# Substitutions in an antibody Fv against an Escherichia DUF551 protein

The target was a DUF551 domain-containing protein from Escherichia.

Target sequence: MINRTKLEHILEYARQQRRFGQHCKIPPGDMVEIVEIAMRKAGNSPVTPDSWISCSERMPAQDDWILIYSKHGEYMAGQVQGEYVELSDGTLSWLGNALYWMPLPEPPQEVNRG

Starting Fv, numbered sequentially along each chain: VH: QVQLQESGPGLVKPSETLSLTCTVSGFSDGPAFVHWVRQAPGKGLEWLGVIDTGGIAKYNTPFTSRLTISVDTSKNQFSLKLSSVTAADTAVYYCARLARGFVFHWGQGTLVTVSS VL: EIVLTQSPDFQSVTPKEKVTITCRASQSVYKLLHWYQQKPDQSPKLLIKHASELLSGIPSRFSGSGSGTDFTLTINSLEAEDAATYYCQQARSGPTTFGQGTKLEIK

Predicted complex (target, then binder):
């Protein structure tokens, strides 16, 4: 289980990556815990459209960066490329295996040297 | 380097089943998809279908009743069977592996002639 | 059912000239279009993926452009070894389809 100290380290890392315009690489297990904590703070309601979007209701668009929950019970993060989701390491998975998705922010931009 | 090699009989009689194997060698770098494409003499490229390493296959609509694509991951072998062939099925048959970064690796192709 | 139509079907060209081949899709494929080169008795070779991304090892005289429905493959200074048939392929949706091909010959 992720603790406050680890959350603080992840937040500091993410802020640095945003400041320098670099990609964030967060282990899938940590990502799941962070999302679950955020959902709990949003209330005790069932998952809302702003959290997870059902692929049966609306599919993600070409080039979207998304987090996916698959019909195989897997979490994956990547970019929509046609019939596939391309993970950050280039690995391809069928977009059609996705049950739910949520948008991810664009990667942080590189810091301009001034 | 990943390499693909198609193999199978070069001559198949009408109404019989065309059976091909695609053997993948070299380093495999994770999940991949193997496509089958054919090219009749003097004609363009025709997509037949695709299979992932988990055995989930998709087929081009005209072939759904005649075509079976399968995989034996323990041997890195992908198979194509096309039943009830006619002279119209004469073609060079290719397998092509779609891998990390949308890189395609094509086999050399194998000519299959359907003739009495 | 996305149909790709290439133009021209055939072109006889002089070395060092600029060559342009077009591919038009019946509906948008975004940037999900690939270009292949096929020489006689050889398998297709991927030149460009996603409309404009040149693969490693492909000469820089090859370039691609376009998005949506209209795409172009350009060879800026034709070499004799570029005589081949060129195909576009859409990768937006299944069945993935190819254009009918454009054959280039050297004068």
């Amino acid at each position: 289980m992720i603790n406050r100290t680890k959350l603080e380290h992840i937040l500091e890392y993410a802020r640095q990556q945003r400041r320098f315009g670099q990609h964030c690489k967060i282990p899938p297990g940590d990502m799941v815990e962070i999302v679950e904590i955020a959902m709990r703070k949003a209330g005790n309601s069932p998952v809302t459209p702003d959290s997870w979007i059902s692929c049966s209701e609306r599919m993600p668009a070409q080039d979207d960066w998304i987090l996916i929950y698959s019909k195989h019970g897997e979490y994956m993060a990547g970019q929509v490329q046609g019939e596939y989701v391309e993970l950050s390491d280039g690995t391809l998975s069928w977009l059609g295996n996705a049950l739910y998705w949520m948008p991810l922010p664009e990667p942080p931009q590189e810091v301009n040297r001034g | 380097q990943v390499q693909l090699q198609e193999s199978g009989p070069g001559l198949v009689k009408p109404s019989e089943t065309l059976s091909l194997t695609c053997t993948v060698s070299g380093f495999s770098d994770g999940p991949a998809f193997v496509h089958w494409v054919r090219q009749a003499p003097g004609k363009g490229l025709e997509w037949l279908g695709v299979i992932d390493t988990g055995g989930i296959a998709k087929y081009n609509t005209p072939f759904t009743s005649r075509l079976t694509i399968s995989v034996d991951t323990s041997k890195n072998q992908f198979s194509l069977k096309l039943s009830s062939v006619t002279a119209a099925d004469t073609a060079v048959y290719y397998c092509a592996r779609l891998a990390r970064g949308f890189v395609f690796h094509w086999g050399q192709g194998t000519l299959v002639t359907v003739s009495s | 059912e996305i149909v790709l139509t290439q133009s021209p079907d055939f072109q006889s060209v002089t070395p060092k000239e600029k060559v342009t081949i077009t591919c038009r899709a019946s509906q948008s494929v975004y940037k999900l279009l690939h270009w292949y080169q096929q020489k006689p008795d050889q398998s297709p070779k991927l030149l460009i993926k996603h409309a404009s991304e040149l693969l490693s090892g492909i000469p820089s005289r090859f370039s691609g452009s376009g998005s949506g429905t209209d795409f172009t493959l350009t060879i800026n200074s034709l070499e004799a070894e570029d005589a081949a048939t060129y195909y576009c392929q859409q990768a937006r949706s299944g069945p993935t389809t190819f254009g009918q091909g454009t054959k280039l010959e050297i004068k």

All structures and outcomes here are predictions from a structural model, not verified by experiment.

## 1. Heavy-chain F102P

Heavy-chain Phe102, in CDR-H3, lay against target Gln81, Tyr84, Glu86 and Leu92. With proline there, the variant came out behind the starting design in the prediction. It could not be placed reliably on the target. Proline probably covered too little of these strands and may also have distorted the loop.

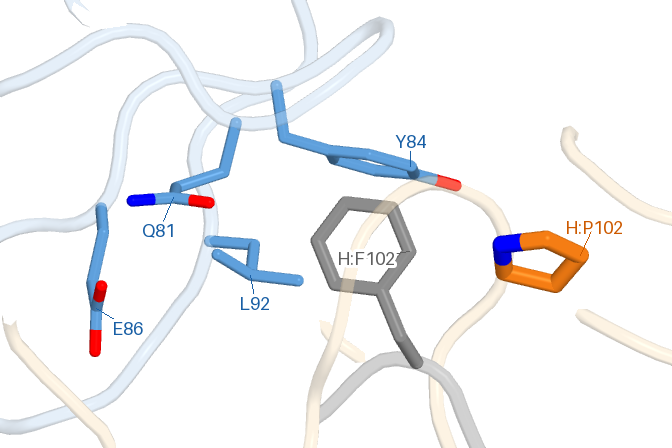
Heavy-chain F102P, with the old side chain in gray, the new one in orange, and target Gln81, Tyr84, Glu86 and Leu92 in blue. Dashes in these pictures mark polar contacts in a single prediction; the discussion ignores those that don't recur across predictions.

## 2. Heavy-chain F33W

In CDR-H1, heavy-chain Phe33 contacted target Tyr84, Leu92, Ser93 and Trp94. Tryptophan was predicted to destabilize the complex relative to the incumbent, still the starting design. No dependable binding mode emerged, suggesting that the site suited a phenyl ring but lacked room for an indole.

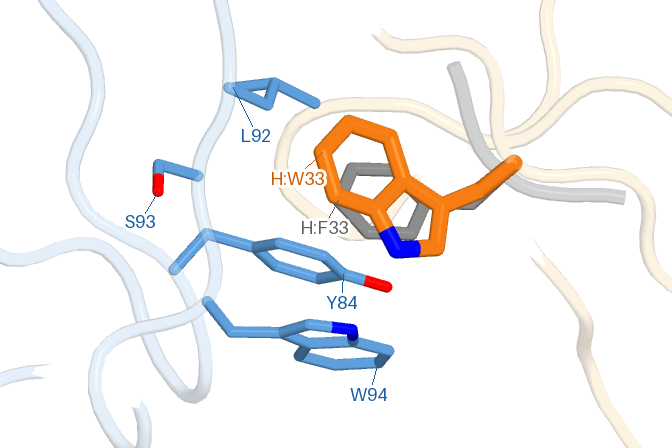
Heavy-chain F33W, overlaid on the incumbent's pose, with target Tyr84, Leu92, Ser93 and Trp94.

## 3. Heavy-chain D52I + R100H

Heavy-chain Asp52 (CDR-H2) rested against target Trp94 and hydrogen-bonded to it. Heavy-chain Arg100 (CDR-H3) touched target Asp89 and Gly90 and hydrogen-bonded to the Asp89 backbone. Replacing both was predicted to diminish binding. The Fv's position became uncertain; lost polar contacts at either site could have been responsible.

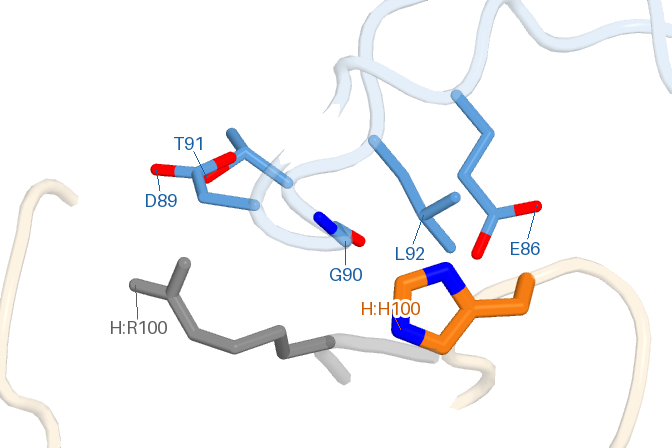
Heavy-chain R100H, overlaid on the incumbent's pose, near target Asp89, Gly90 and Thr91.

## 4. Heavy-chain R100Y + light-chain G94N

This variant changed heavy-chain Arg100, beside target Asp89 and Gly90, and light-chain Gly94 (CDR-L3), whose backbone hydrogen-bonded to target Glu83. It fell behind the incumbent in the prediction. The modelled complex was too uncertain to assign contacts. Removing a positive charge near target Asp89 may have hurt, although neither substitution was tested alone.

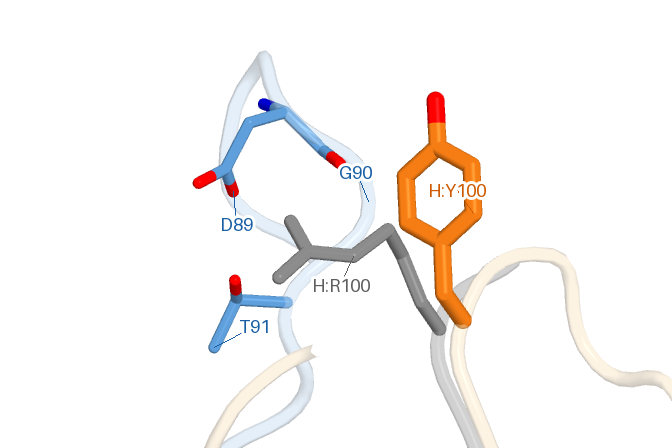
Heavy-chain R100Y, superimposed on the incumbent's pose, with target Asp89, Gly90 and Thr91.

## 5. Heavy-chain G101R

Heavy-chain Gly101, in CDR-H3, met target Gly90 through a hydrogen bond between their backbones. Arginine was predicted to boost binding, and this variant became the incumbent. Arg101 kept that bond, leaned on target Gly90, hydrogen-bonded to the backbone of target Ser88 and formed a salt bridge with target Glu86. A long, positive side chain apparently reached an acidic patch that glycine could not.

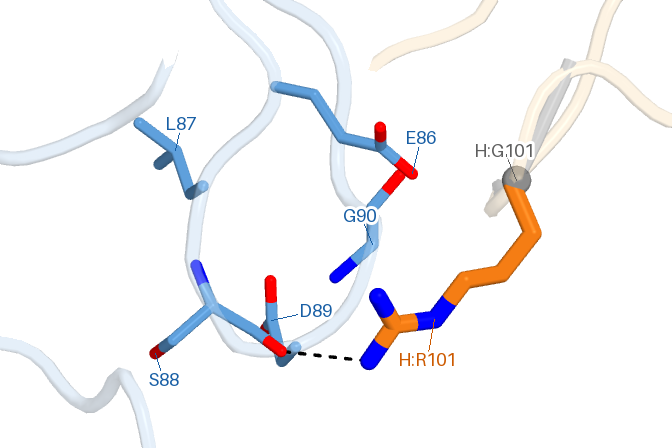
Heavy-chain G101R beside target Glu86, Ser88, Asp89 and Gly90.

## 6. Heavy-chain L98W

Heavy-chain Leu98, in CDR-H3, nestled against target Tyr84 and Leu92. The prediction put the tryptophan variant behind the incumbent. Trp98 made no consistent contact with the target, probably because its rigid rings did not fit the space leucine had occupied.

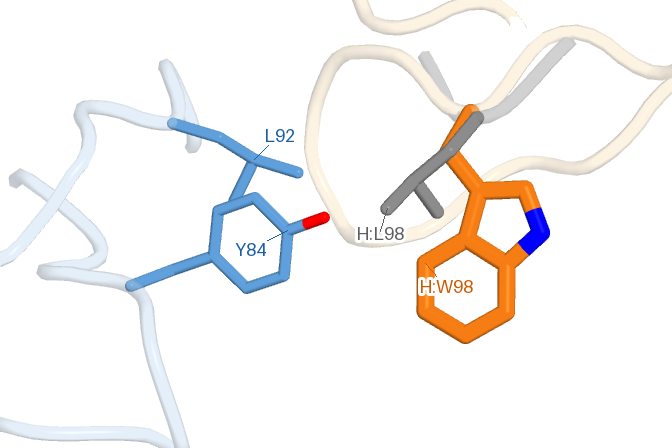
Heavy-chain L98W with target Tyr84 and Leu92.

## 7. Heavy-chain I56L + light-chain G94R

Heavy-chain Ile56 (CDR-H2) only grazed target Trp94, while light-chain Gly94 made its backbone bond to target Glu83. Together, the substitutions were predicted to destabilize the complex.

Heavy-chain Leu56 brushed target Trp94 and Asn97. Light-chain Arg94 kept the backbone bond, added a salt bridge to target Glu83, and pressed against target Glu83 and Trp94. Heavy-chain Arg100 also gained contact with target Thr91. However, target Trp94 lost its hydrogen bond with heavy-chain Asp52 and its packing with heavy-chain Lys58, which may have outweighed the gains.

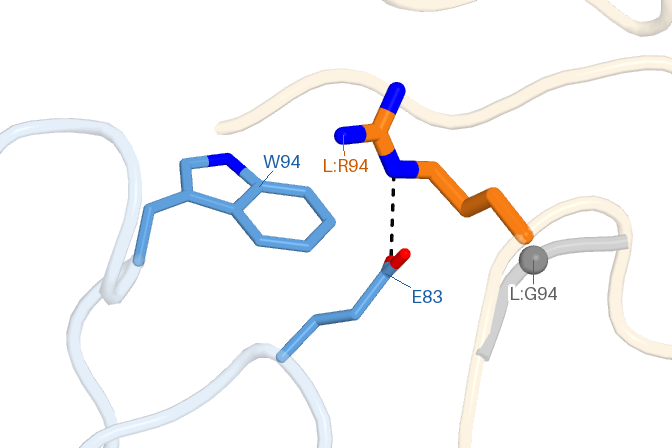
Light-chain G94R with target Glu83 and Trp94.

## 8. Heavy-chain R100L + R101L

In the incumbent, heavy-chain Arg100 formed a salt bridge with target Asp89 and hydrogen-bonded to its backbone and to target Thr91. Heavy-chain Arg101 engaged target Glu86 and Ser88, and both arginines touched target Gly90. The double substitution came out far behind in the prediction. No reliable pose was found, plausibly because leucine offered neither charge nor side-chain hydrogen bonds to this acidic stretch.

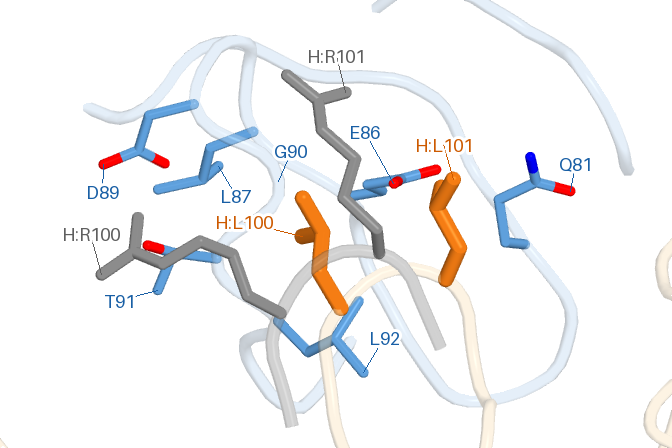
Heavy-chain R100L + R101L, overlaid on the incumbent's pose, near target Glu86, Asp89, Gly90 and Thr91.

## 9. Heavy-chain I56D + light-chain A91L

Both positions made only glancing contact, heavy-chain Ile56 with target Trp94 and light-chain Ala91 (CDR-L3) with target Gly82. The pair was predicted to stabilize the complex and was carried forward. Heavy-chain Asp56 just reached target His72, light-chain Leu91 skimmed target Tyr84, and heavy-chain Arg100 lost its bond to the backbone of target Asp89. These contacts did not explain the gain, and neither substitution could be credited alone.

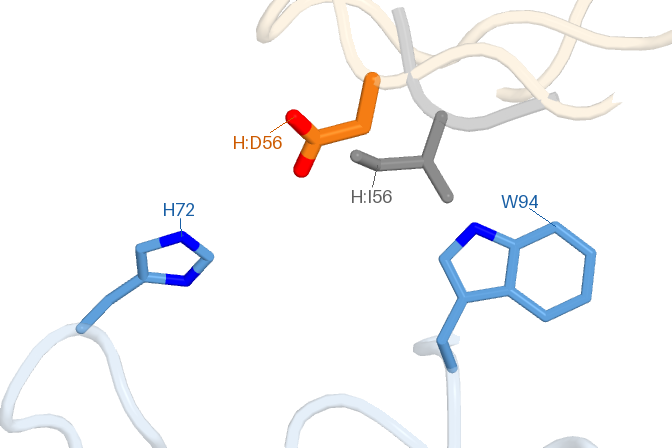
Heavy-chain I56D with target His72 and Trp94.

## 10. Heavy-chain A99G + R100K

In CDR-H3, heavy-chain Ala99 lightly touched target Leu92, and heavy-chain Arg100 by now rested only on target Gly90. The variant came out ahead in the prediction and replaced the incumbent.

Gly99 stayed in marginal contact with target Leu92, while Lys100 lay along target Asp89 and Gly90 and formed a salt bridge with Asp89. Heavy-chain Asp52 also regained packing against target Trp94. The charge pairing may have driven the gain, but added loop flexibility from glycine could have contributed.

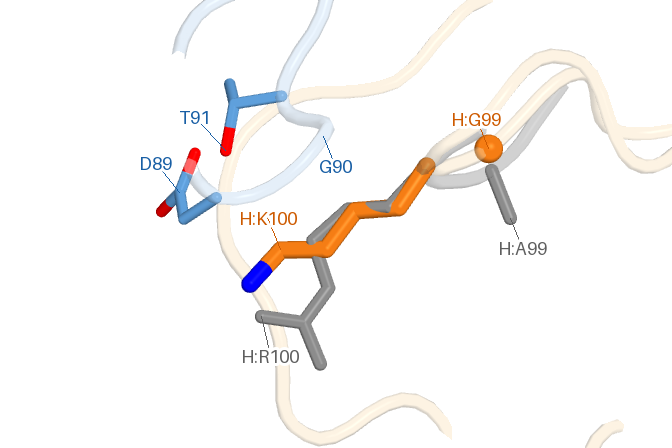
Heavy-chain A99G + R100K near target Asp89, Gly90 and Thr91.

## 11. Heavy-chain F33H + R101D

Heavy-chain Phe33 covered target Tyr84, Leu92, Ser93 and Trp94, and heavy-chain Arg101 hydrogen-bonded to the backbones of target Ser88 and Gly90. Changing both was predicted to diminish binding sharply. The Fv had no well-defined placement. Histidine probably suited the hydrophobic patch less well, and aspartate may have been repelled by target Glu86 and Asp89; their separate effects were unknown.

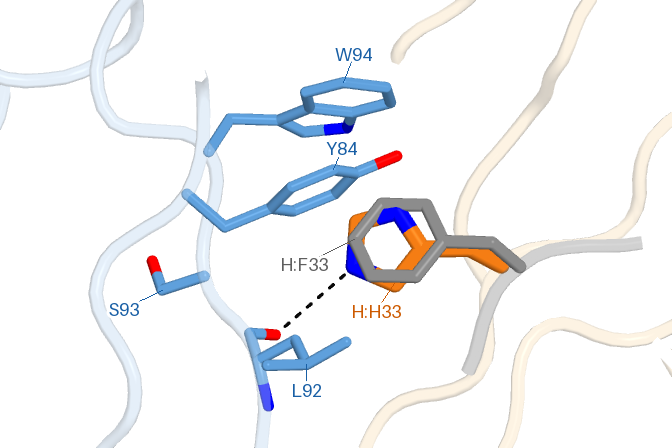
Heavy-chain F33H with target Tyr84, Leu92, Ser93 and Trp94.

## 12. Heavy-chain K100G

Heavy-chain Lys100 touched target Asp89 and Gly90 and paired with the aspartate's charge. Glycine left the variant behind the incumbent in the prediction. Only a faint contact with target Gly90 remained at this position, suggesting that the lysine's salt bridge and packing had mattered.

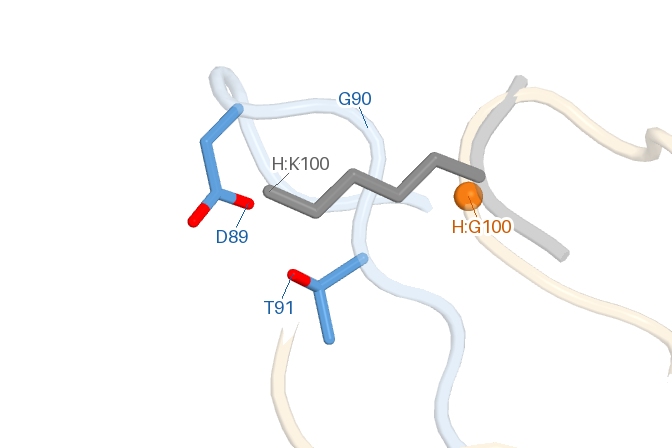
Heavy-chain K100G beside target Asp89, Gly90 and Thr91.

## 13. Light-chain G94L

Light-chain Gly94 held target Glu83 through its backbone hydrogen bond. With leucine, predicted binding was essentially unchanged, and the incumbent stayed. Leu94 preserved the bond and added packing against target Glu83 and Trp94, but heavy-chain Asp52 no longer packed against that tryptophan. The gain and loss may have cancelled.

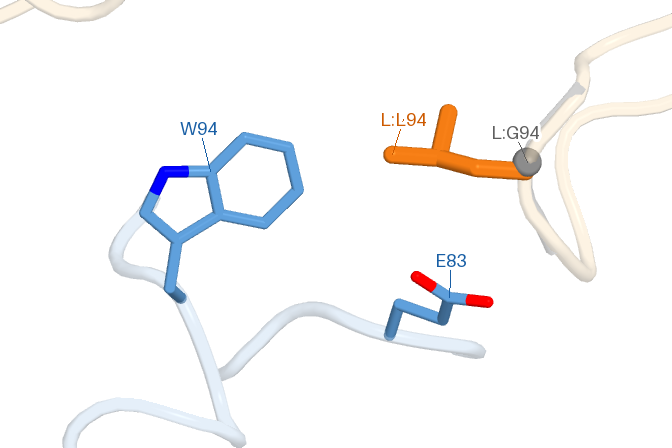
Light-chain G94L with target Glu83 and Trp94.

## 14. Heavy-chain D52N + L98K

Heavy-chain Asp52 sat against target Trp94, and heavy-chain Leu98 against target Tyr84 and Leu92. The substitutions were predicted to destabilize the complex. Both new residues retained those contacts, and Lys98 added a hydrogen bond to target Tyr84, but heavy-chain Phe102 lost contact with target Glu86. Placing a charge in a hydrophobic patch may have cost more than the bond returned, though D52N could have played a part.

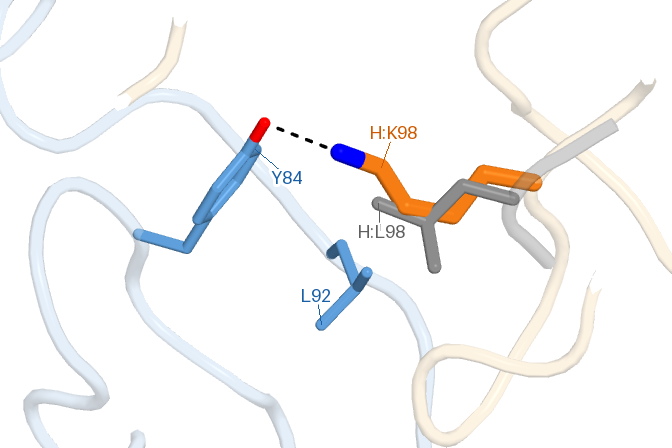
Heavy-chain L98K with target Tyr84 and Leu92.

## 15. Heavy-chain R101N

Heavy-chain Arg101 leaned on target Gly90 and bonded to the backbones of target Ser88 and Gly90. Asparagine came out behind in the prediction. It kept only the backbone bond to target Gly90, probably being too short to reach Ser88. Elsewhere, heavy-chain Pro31 gained packing against target Thr91, while heavy-chain Asp52 lost its packing against target Trp94.

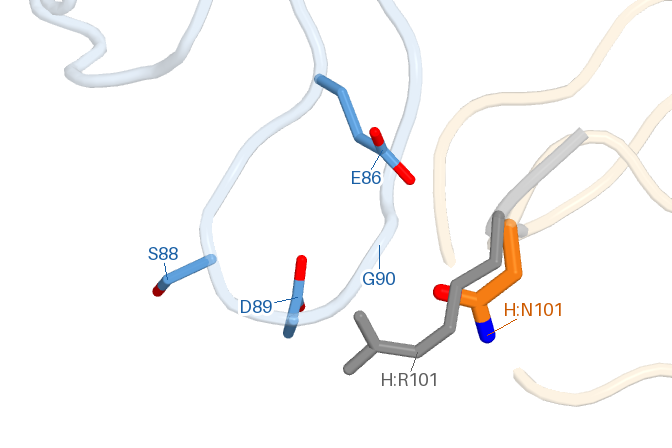
Heavy-chain R101N near target Glu86, Ser88, Asp89 and Gly90.

## The best design and what the predictions favored

The best design was variant 10, carrying heavy-chain I56D + A99G + R100K + G101R and light-chain A91L. It came out far ahead of the start in the prediction, and its interface was modelled with moderate confidence.

Final Fv: VH: QVQLQESGPGLVKPSETLSLTCTVSGFSDGPAFVHWVRQAPGKGLEWLGVIDTGGDAKYNTPFTSRLTISVDTSKNQFSLKLSSVTAADTAVYYCARLGKRFVFHWGQGTLVTVSS VL: EIVLTQSPDFQSVTPKEKVTITCRASQSVYKLLHWYQQKPDQSPKLLIKHASELLSGIPSRFSGSGSGTDFTLTINSLEAEDAATYYCQQLRSGPTTFGQGTKLEIK

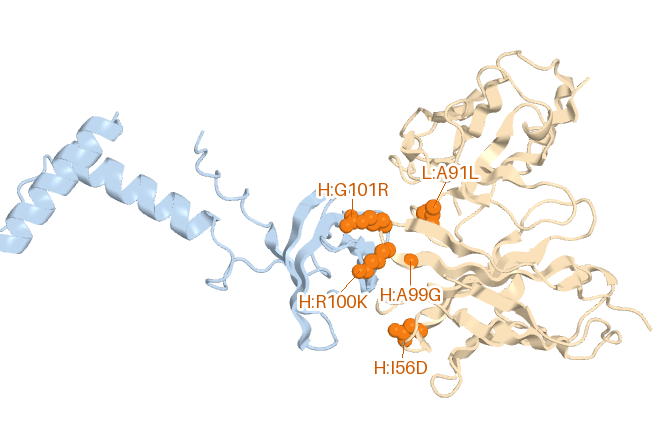
The final complex, with the target in pale blue, the Fv in pale orange, and side chains that differ from the start as orange spheres.

The predictions favored a closely fitted hydrophobic core over the target's strands: heavy-chain Phe33, Leu98 and Phe102 around target Tyr84 and Leu92, with heavy-chain Phe33, Val50, Asp52 and Lys58 against target Trp94. Beside it, they favored long, positive side chains, with heavy-chain Lys100 pairing with target Asp89 and heavy-chain Arg101 reaching the backbone of target Ser88. The arginine's salt bridge to target Glu86 did not persist in the final model.

At the edge, light-chain Tyr30 and Leu32 met target Gln62 and Gln81, respectively. Light-chain Arg92, Ser93 and Gly94 held target Glu83 largely through their backbone, and leucine in place of that glycine brought no net benefit.

The predictions argued against tryptophan at heavy-chain 33 or 98, proline at heavy-chain 102, and short, uncharged residues at heavy-chain 100 or 101. Paired substitutions also suggested avoiding more polar residues at heavy-chain 33 and 98, and hydrophobic or acidic ones facing the target's acidic loop.